# A nanobody against an EthD domain-containing protein

The target is an EthD domain-containing protein: MIKVTVMYPYTEGARFDHTYYRDMHMPMVKARLGSACAYYTIDKGLTGRVPAEPPAFVAMCGFICDSVEGYEAAIQPHRAEILGDIANYTDIVPVVQVSEVIVERLDL

The starting nanobody, numbered sequentially rather than by an antibody scheme: QLQLVESGGGLVQAGGSMRLSCAASGSTDYFIMGWHRQAPGKQRELVAAILEDLISYDDSVKGRFTISRDNTKNTVYLQMNSLKVEDTAVYYCARSDLFIPSLTYWGQGTQVTVSS

Folding the sequences together gives this model.
């Protein structure tokens, strides 16, 4: 199980439309990923380490997928559509990390 | 198989200008094209990146450097103005995939030397 994390660095004065990202962009990406992605999260940055600090990232998402290969195969046909939609919500070049999920704790 | 070839480096006096080119053997469309630099004894650092119409710069080069691309030639440029001795480094072109960041391709680098 892997997680693809897309992070938008905080930059003073940069634009990020959280409503479009939540309601338009991310549902479209999930629809294109289909069963290759089990679920996703969207995070809005609140603060850095202390409340007065800006967050390191204004926003980020995580896609939980079974494998890198499955994720890549599902998203590749839709690259132009997904990348072309970024300008509708931000002017920030995102940072991406692919991680192995070591632990997922859903028990509460 | 993808090859990136940097050119345009060399020796320039402080305050001068230089333009770097990166010719890709494949498409640059929908990839993060970046310029990185490495000074002797330092870690490689991102200087500028372009993803379609999105552009970012390191704070040390804002207002002095401009990244651009010509997709008909699969070429990315770095225009460097008001050069400082601190800009002396090997400059590397990179193509990164937003969806598969572990698949980054690097050029061989081009030396930029800024003399006082």
């Amino acid at each position: 199980m892997i997680k693809v994390t897309v992070m938008y660095p905080y930059t003073e004065g940069a634009r990020f439309d959280h409503t479009y990202y939540r309601d338009m962009h991310m549902p479209m990406v999930k629809a294109r990923l289909g069963s290759a992605c089990a679920y996703y999260t969207i995070d809005k940055g609140l603060t850095g380490r202390v409340p007065a600090e800006p967050p390191a990232f204004v926003a980020m998402c995580g896609f939980i997928c079974d494998s890198v290969e499955g994720y890549e195969a599902a998203i590749q046909p839709h690259r132009a559509e997904i990348l072309g939609d970024i300008a509708n919500y931000t002017d920030i070049v995102p940072v991406v990390q692919v991680s192995e999920v070591i632990v997922e704790r859903l028990d509460l | 198989q993808l090859q990136l070839v940097e050119s345009g480096g060399g020796l320039v006096q402080a305050g001068g200008s230089m333009r770097l080119s990166c010719a890709a053997s494949g498409s640059t469309d929908y990839f993060i094209m970046g310029w990185h630099r490495q000074a002797p004894g330092k870690q490689r650092e991102l200087v500028a990146a372009i993803l379609e119409d999105l552009i970012s710069y390191d704070d040390s080069v804002k207002g002095r450097f401009t990244i651009s691309r010509d997709n008909t030639k699969n070429t990315v440029y770095l225009q460097m103005n008001s050069l400082k001795v601190e800009d002396t480094a090997v400059y590397y072109c990179a193509r990164s995939d937003l969806f598969i960041p572990s698949l980054t391709y690097w050029g061989q680098g081009t030396q930029v030397t800024v003399s006082s």

All structures and binding effects here are computed predictions, not experimental measurements.

## CDR1 and CDR3 along the target's helices

The first mutant changes binder Tyr30 to Met in CDR1. The tyrosine lies against target Ala80 and Leu83, and its backbone hydrogen-bonds to Arg79. The model expects binding to rise sharply. Methionine packs against all three, suggesting that a flexible chain fits here better than a ring. This mutant becomes the parent sequence.

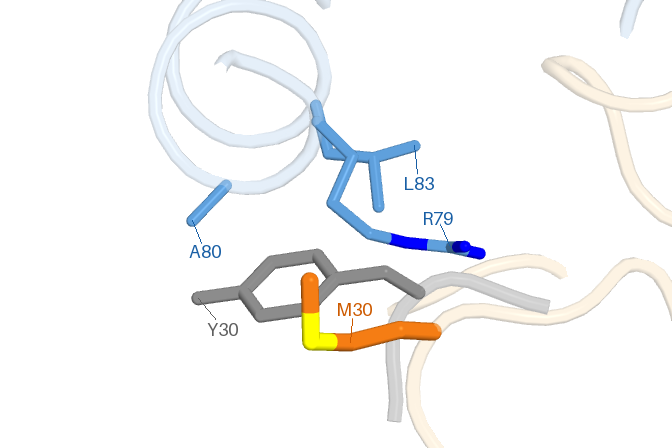
Tyr30 to Met, with the old side chain gray, the new one orange, and target Arg79, Ala80 and Leu83 blue. Throughout, dashed lines are the polar contacts of just the one model drawn; a bond that most other predictions lack is treated as absent in the text.

In CDR3, Ser102 to Leu replaces a hydrogen-bond partner of target Glu72. The predicted outcome is essentially no change. Leucine reaches target Val98, perhaps trading a polar contact for a comparable hydrophobic one, and the parent keeps serine.

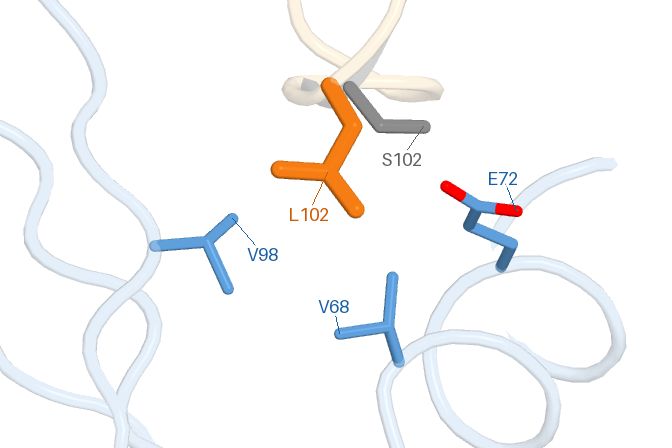
Ser102 to Leu beside target Val68, Glu72 and Val98.

Next come Ser56 to Tyr in CDR2 and Pro101 to Ser in CDR3. Ser56 hydrogen-bonds to the backbone of target Val93, while the proline rests on target Glu72, Val96 and Val98. The pair is likely a setback. Tyrosine touches Val93 without the bond, and serine gives up most of the proline's packing; either loss could matter.

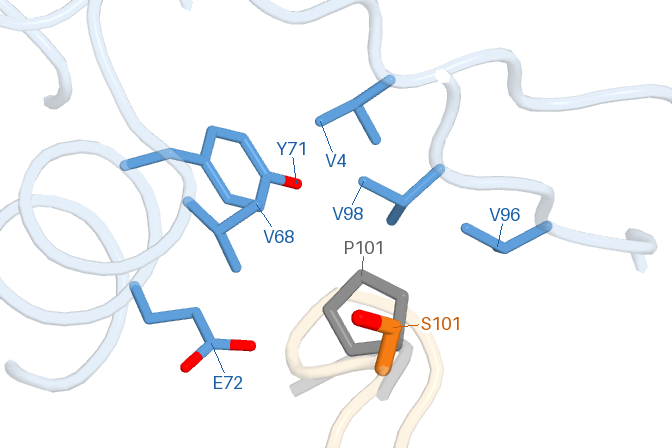
Pro101 to Ser near target Glu72, Val96 and Val98.

## CDR2 and the target loop around Val93

Leu51 to Trp enlarges a CDR2 residue lying between target Leu83 and Val93. Against the parent sequence, this is predicted to make a much poorer binder. Tryptophan meets Leu83 and Ile86, the pose shifts, and binder Ile32 and Ala49 leave Val93. The indole is probably too large.

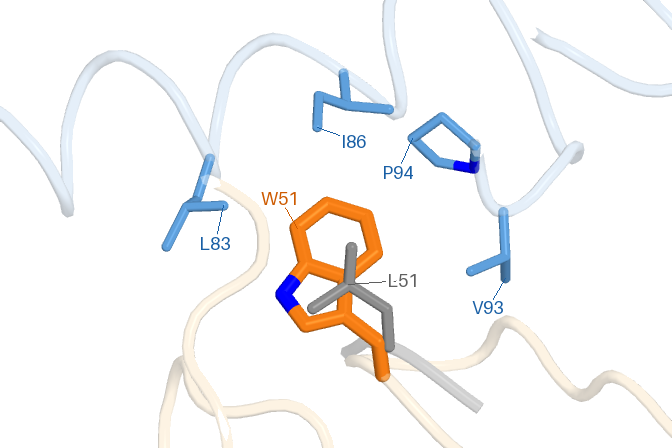
Leu51 to Trp among target Leu83, Ile86 and Val93.

Leu54 to Ala trims a CDR2 contact with target Ile86 and Asp91, while Ile100 to Ser changes a CDR3 contact with Glu72 and Gln76. The model expects stronger binding, and both are carried forward. Alanine still touches Asp91, serine hydrogen-bonds to Gln76, and binder Ile55 gains a backbone-to-backbone bond with Asp91. Smaller side chains may let polar groups meet, though neither mutation can be credited alone.

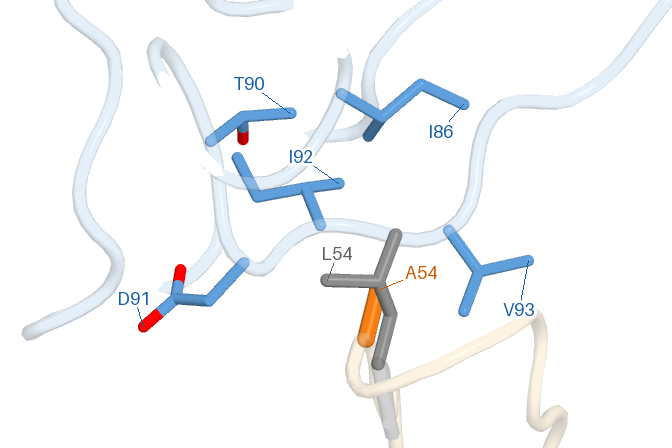
Leu54 to Ala beside target Ile86 and Asp91.

The next mutant combines Ala49 to Tyr, Ser56 to Ile, Ser100 to His and Pro101 to Ser. The first two positions contact target Val93, the third Gln76, and the fourth Val96 and Val98. The predicted outcome is a large loss. The model cannot place this nanobody reliably, so no new contacts explain it.

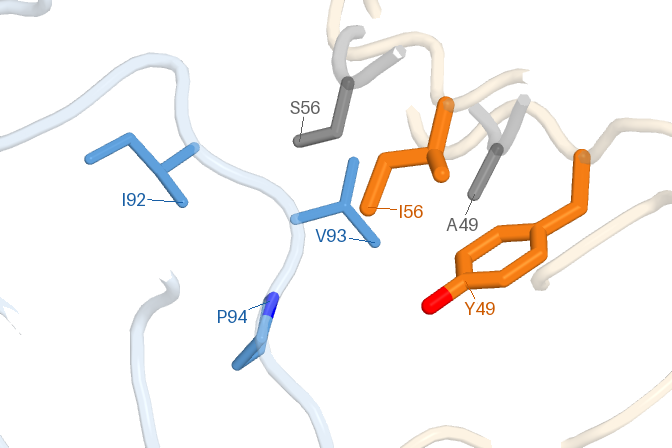
Ser56 to Ile and Ala49 to Tyr, with target Ile92, Val93 and Pro94.

Phe31 to Tyr, Leu51 to Val, Asp97 to His and Ser100 to His span all three CDRs. Phe31 grazes target Arg79, Leu51 covers target Leu83, Val93 and Pro94, and Asp97 and Ser100 hydrogen-bond to target Gln76, with Asp97 also salt-bridging Arg79. The set is likely a major setback, with no dependable pose. Removing the aspartate's charge is one possible cause.

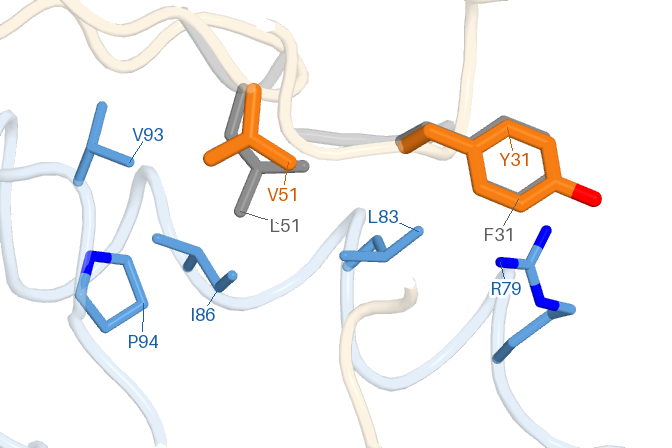
Leu51 to Val and Phe31 to Tyr, laid onto the parent's pose by target Arg79, Leu83 and Val93.

Ile55 to Leu alters the CDR2 residue whose backbone pairs with target Asp91, and Phe99 to Met removes a CDR3 ring lying among target Ile75, Arg79, Ile82 and Leu83. Together they are predicted to leave a poorer binder. The backbone bond survives, but methionine misses Ile82 and Leu83, which makes the lost ring my main suspect.

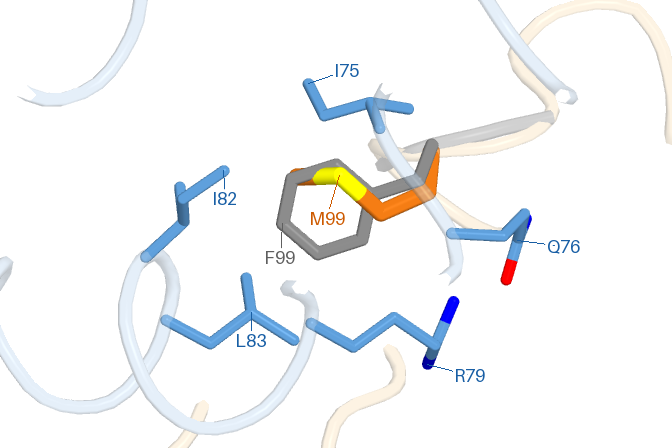
Phe99 to Met among target Ile75, Arg79, Ile82 and Leu83.

Ser56 to Arg replaces the small CDR2 partner of the target's Val93 backbone. The model expects binding to fall steeply. Arginine touches target Pro9 and Val93 but loses the hydrogen bond, and binder Ile32 and Ala49 come off Val93. Close approach to this loop seems to need a short polar residue.

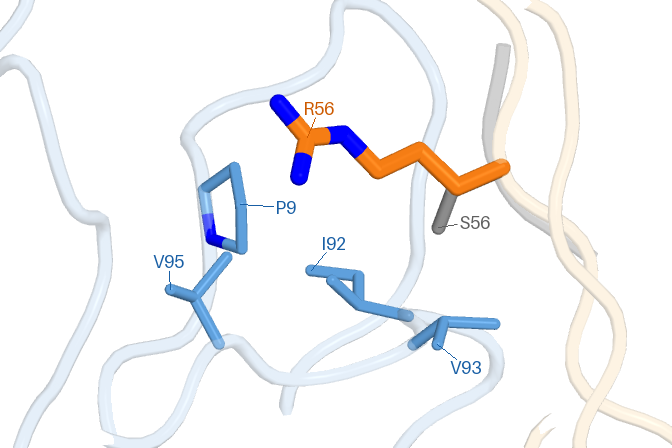
Ser56 to Arg near target Pro9 and Val93.

## Around target Arg79 and Leu83

Met30 to Tyr, Phe31 to Leu, Glu52 to Gly and Ser100 to Ile arrive together. The methionine covers target Arg79, Ala80 and Leu83, the phenylalanine grazes Arg79, the glutamate touches Leu83, and the serine bonds to Gln76. The computed outcome is a heavy loss. Tyrosine misses Ala80, leucine and glycine make no lasting contact, and isoleucine lies against target Glu72. Binder positions 99 and 100 both lose hydrogen bonds to Gln76, so the damage may be cumulative.

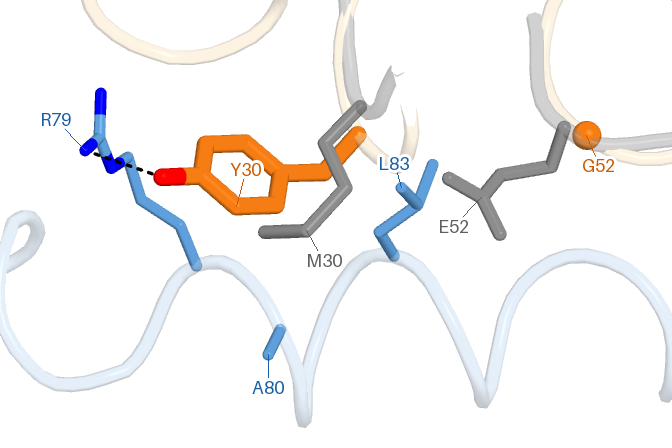
Met30 to Tyr and Glu52 to Gly beside target Arg79, Ala80 and Leu83.

Another mutant combines Met30 to Glu, Phe31 to Tyr, Ser102 to Leu and Thr104 to Val. The first two sit by target Arg79; in CDR3, the serine now only brushes target Glu72 and the threonine has no steady partner. This is likely an improvement, and it becomes the parent sequence. Glutamate adds a salt bridge to Arg79, leucine packs against target Val68 and Val98, and binder Pro101 gains target Tyr71. The new tyrosine and valine make little or no contact. The salt bridge is an attractive explanation, since Leu102 alone was neutral earlier, but its effect is not isolated.

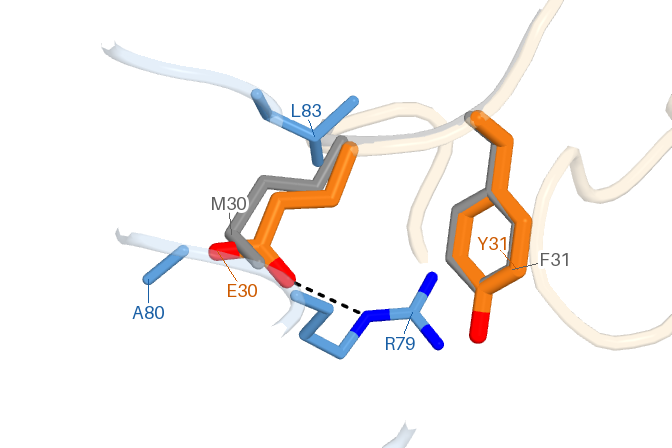
Met30 to Glu and Phe31 to Tyr beside target Arg79, Ala80 and Leu83.

Leu51 to Trp is tried in this parent, where the leucine touches target Leu83, Val93 and Pro94. It is predicted to leave a far weaker binder. Tryptophan keeps those partners and adds Ile86, but binder Glu52 leaves Leu83 and binder Ile55 loses its bond to target Asp91. The bulk apparently displaces its neighbours.

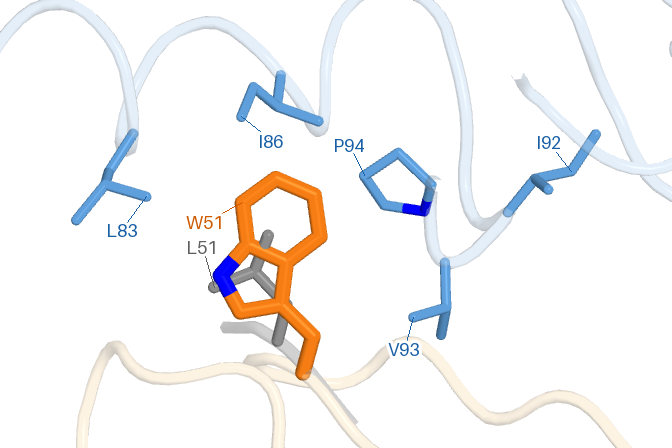
Leu51 to Trp among target Leu83, Ile86, Val93 and Pro94.

Glu30 to Tyr restores the starting residue where glutamate pairs with target Arg79 and touches Leu83. The model expects binding to fall. Tyrosine keeps the backbone bond to Arg79 and contacts Ala80 and Leu83, but cannot form the salt bridge. Because neutral methionine also outdid tyrosine, shape probably matters along with charge.

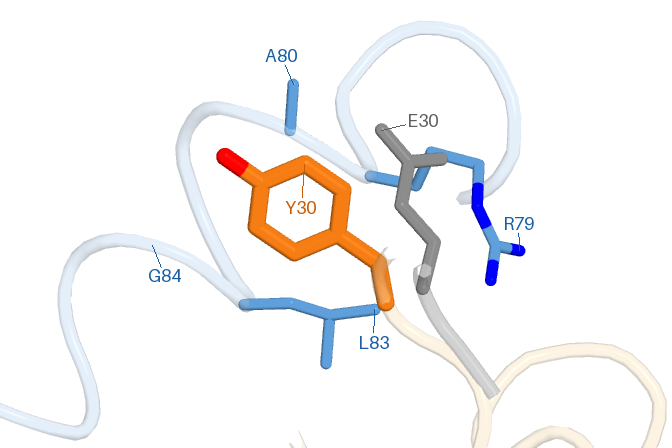
Glu30 to Tyr beside target Arg79, Ala80 and Leu83.

## Across the CDR2 and CDR3 surfaces

Tyr31 to Arg, Ala54 to Tyr, Ser56 to Gly and Ser100 to Gly change residues beside target Arg79, Asp91, Val93 and Gln76, respectively. The predicted result is a large loss of engagement, with no trustworthy pose. Removing two serine hydroxyls, or putting a positive charge near Arg79, could contribute.

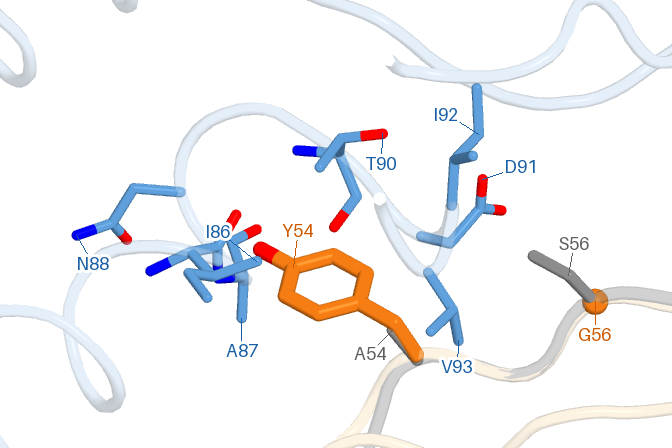
Ala54 to Tyr and Ser56 to Gly, laid onto the parent's pose by target Ile86, Asp91 and Val93.

Ile50 to Met, at a CDR2 position that grazes target Val93, accompanies Asp97 to Leu, Phe99 to Leu and Leu102 to Phe. On the target, the aspartate pairs with Arg79, the ring lies between Ile75 and Leu83, and the original leucine covers Val68 and Val98. The combination is likely a severe setback. Its placement is uncertain, so I can only suspect the missing charge and ring.

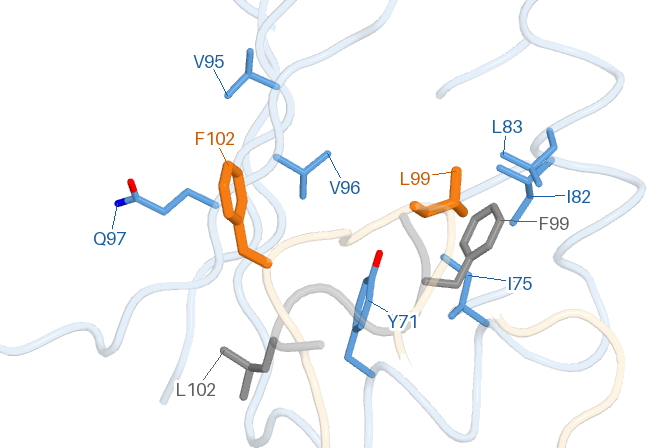
Phe99 to Leu and Leu102 to Phe, with target Tyr71, Ile75, Ile82 and Leu83.

Leu98 to Tyr and Phe99 to Tyr alter adjacent CDR3 residues, one on target Pro94 and Val96, the other on Ile75, Arg79, Ile82 and Leu83. The pair is predicted to make a much poorer binder. No reliable pose emerges, but added bulk and hydroxyls may sit badly on this largely nonpolar surface.

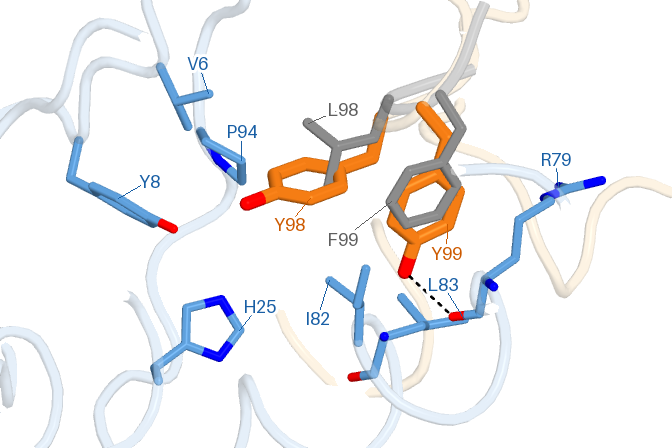
Phe99 to Tyr and Leu98 to Tyr, with target Arg79, Ile82, Leu83 and Pro94.

Ser100 to Ile and Leu102 to Phe replace a hydrogen-bond partner of target Gln76 and a contact with Val68 and Val98. The model expects weaker binding. Isoleucine rests on target Glu72 and Gln76, but the bonds from binder positions 99 and 100 to Gln76 disappear, and phenylalanine keeps only Val68. Either mutation could be responsible.

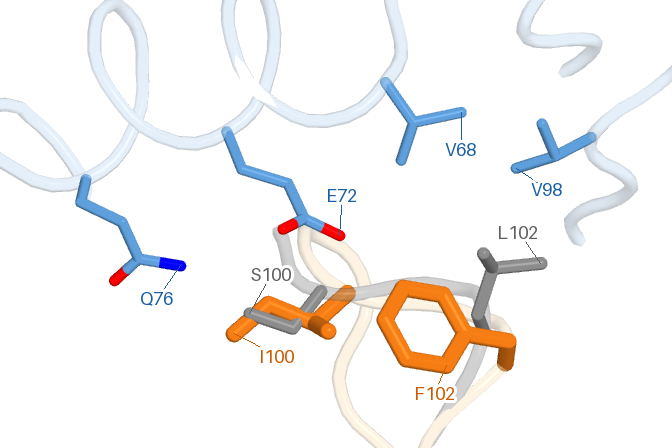
Leu102 to Phe and Ser100 to Ile near target Val68, Glu72, Gln76 and Val98.

Ala49 to Trp puts an indole where a CDR2 methyl group meets target Val93. The predicted outcome is a large loss. Tryptophan scarcely reaches Val93, the nanobody shifts, and binder Glu30 loses its salt bridge to target Arg79. There is probably no room for the ring in the parent's pose.

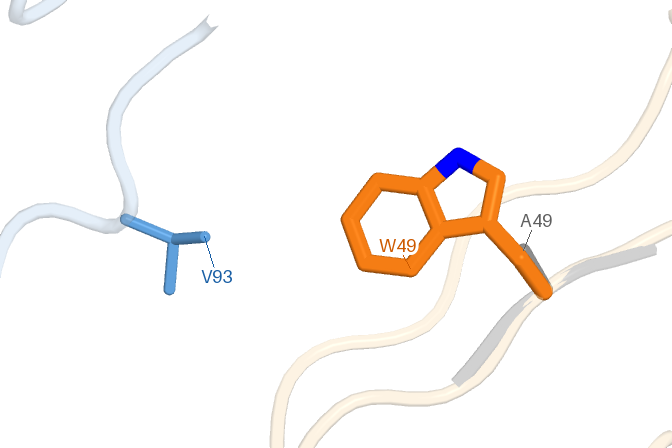
Ala49 to Trp beside target Val93, with the parent laid onto the mutant's pose.

## The whole interface

The best design carries Tyr30 to Glu, Phe31 to Tyr, Leu54 to Ala, Ile100 to Ser, Ser102 to Leu and Thr104 to Val. It is predicted to bind far better than the start, with a confidently modelled interface.

Its sequence is: QLQLVESGGGLVQAGGSMRLSCAASGSTDEYIMGWHRQAPGKQRELVAAILEDAISYDDSVKGRFTISRDNTKNTVYLQMNSLKVEDTAVYYCARSDLFSPLLVYWGQGTQVTVSS

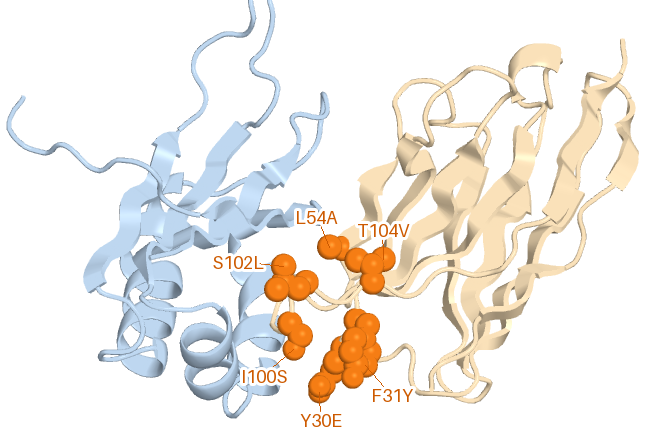
The final complex, with the target pale blue, the binder pale orange, and side chains that differ from the start as orange spheres.

The predictions favor a hydrophobic CDR3 core: binder Phe99 against target Ile75, Ile82 and Leu83, with binder Leu98, Pro101 and Leu102 over the patch around target Val96 and Val98. Beside it they favor polar partners, with binder Glu30 and Asp97 pairing with target Arg79, and binder Ser100 bonding to target Gln76.

In CDR2 they favor a compact surface: small Ala49 and Ala54, medium-sized Leu51, and hydrogen bonds from Ser56 and the Ile55 backbone to the main chain of target Val93 and Asp91. Single mutations give the clearest predicted warnings: avoid tryptophan at binder positions 49 and 51, arginine at 56 and tyrosine at 30. The preferences at 54 and in CDR3 rest mostly on combined mutations and are less certain.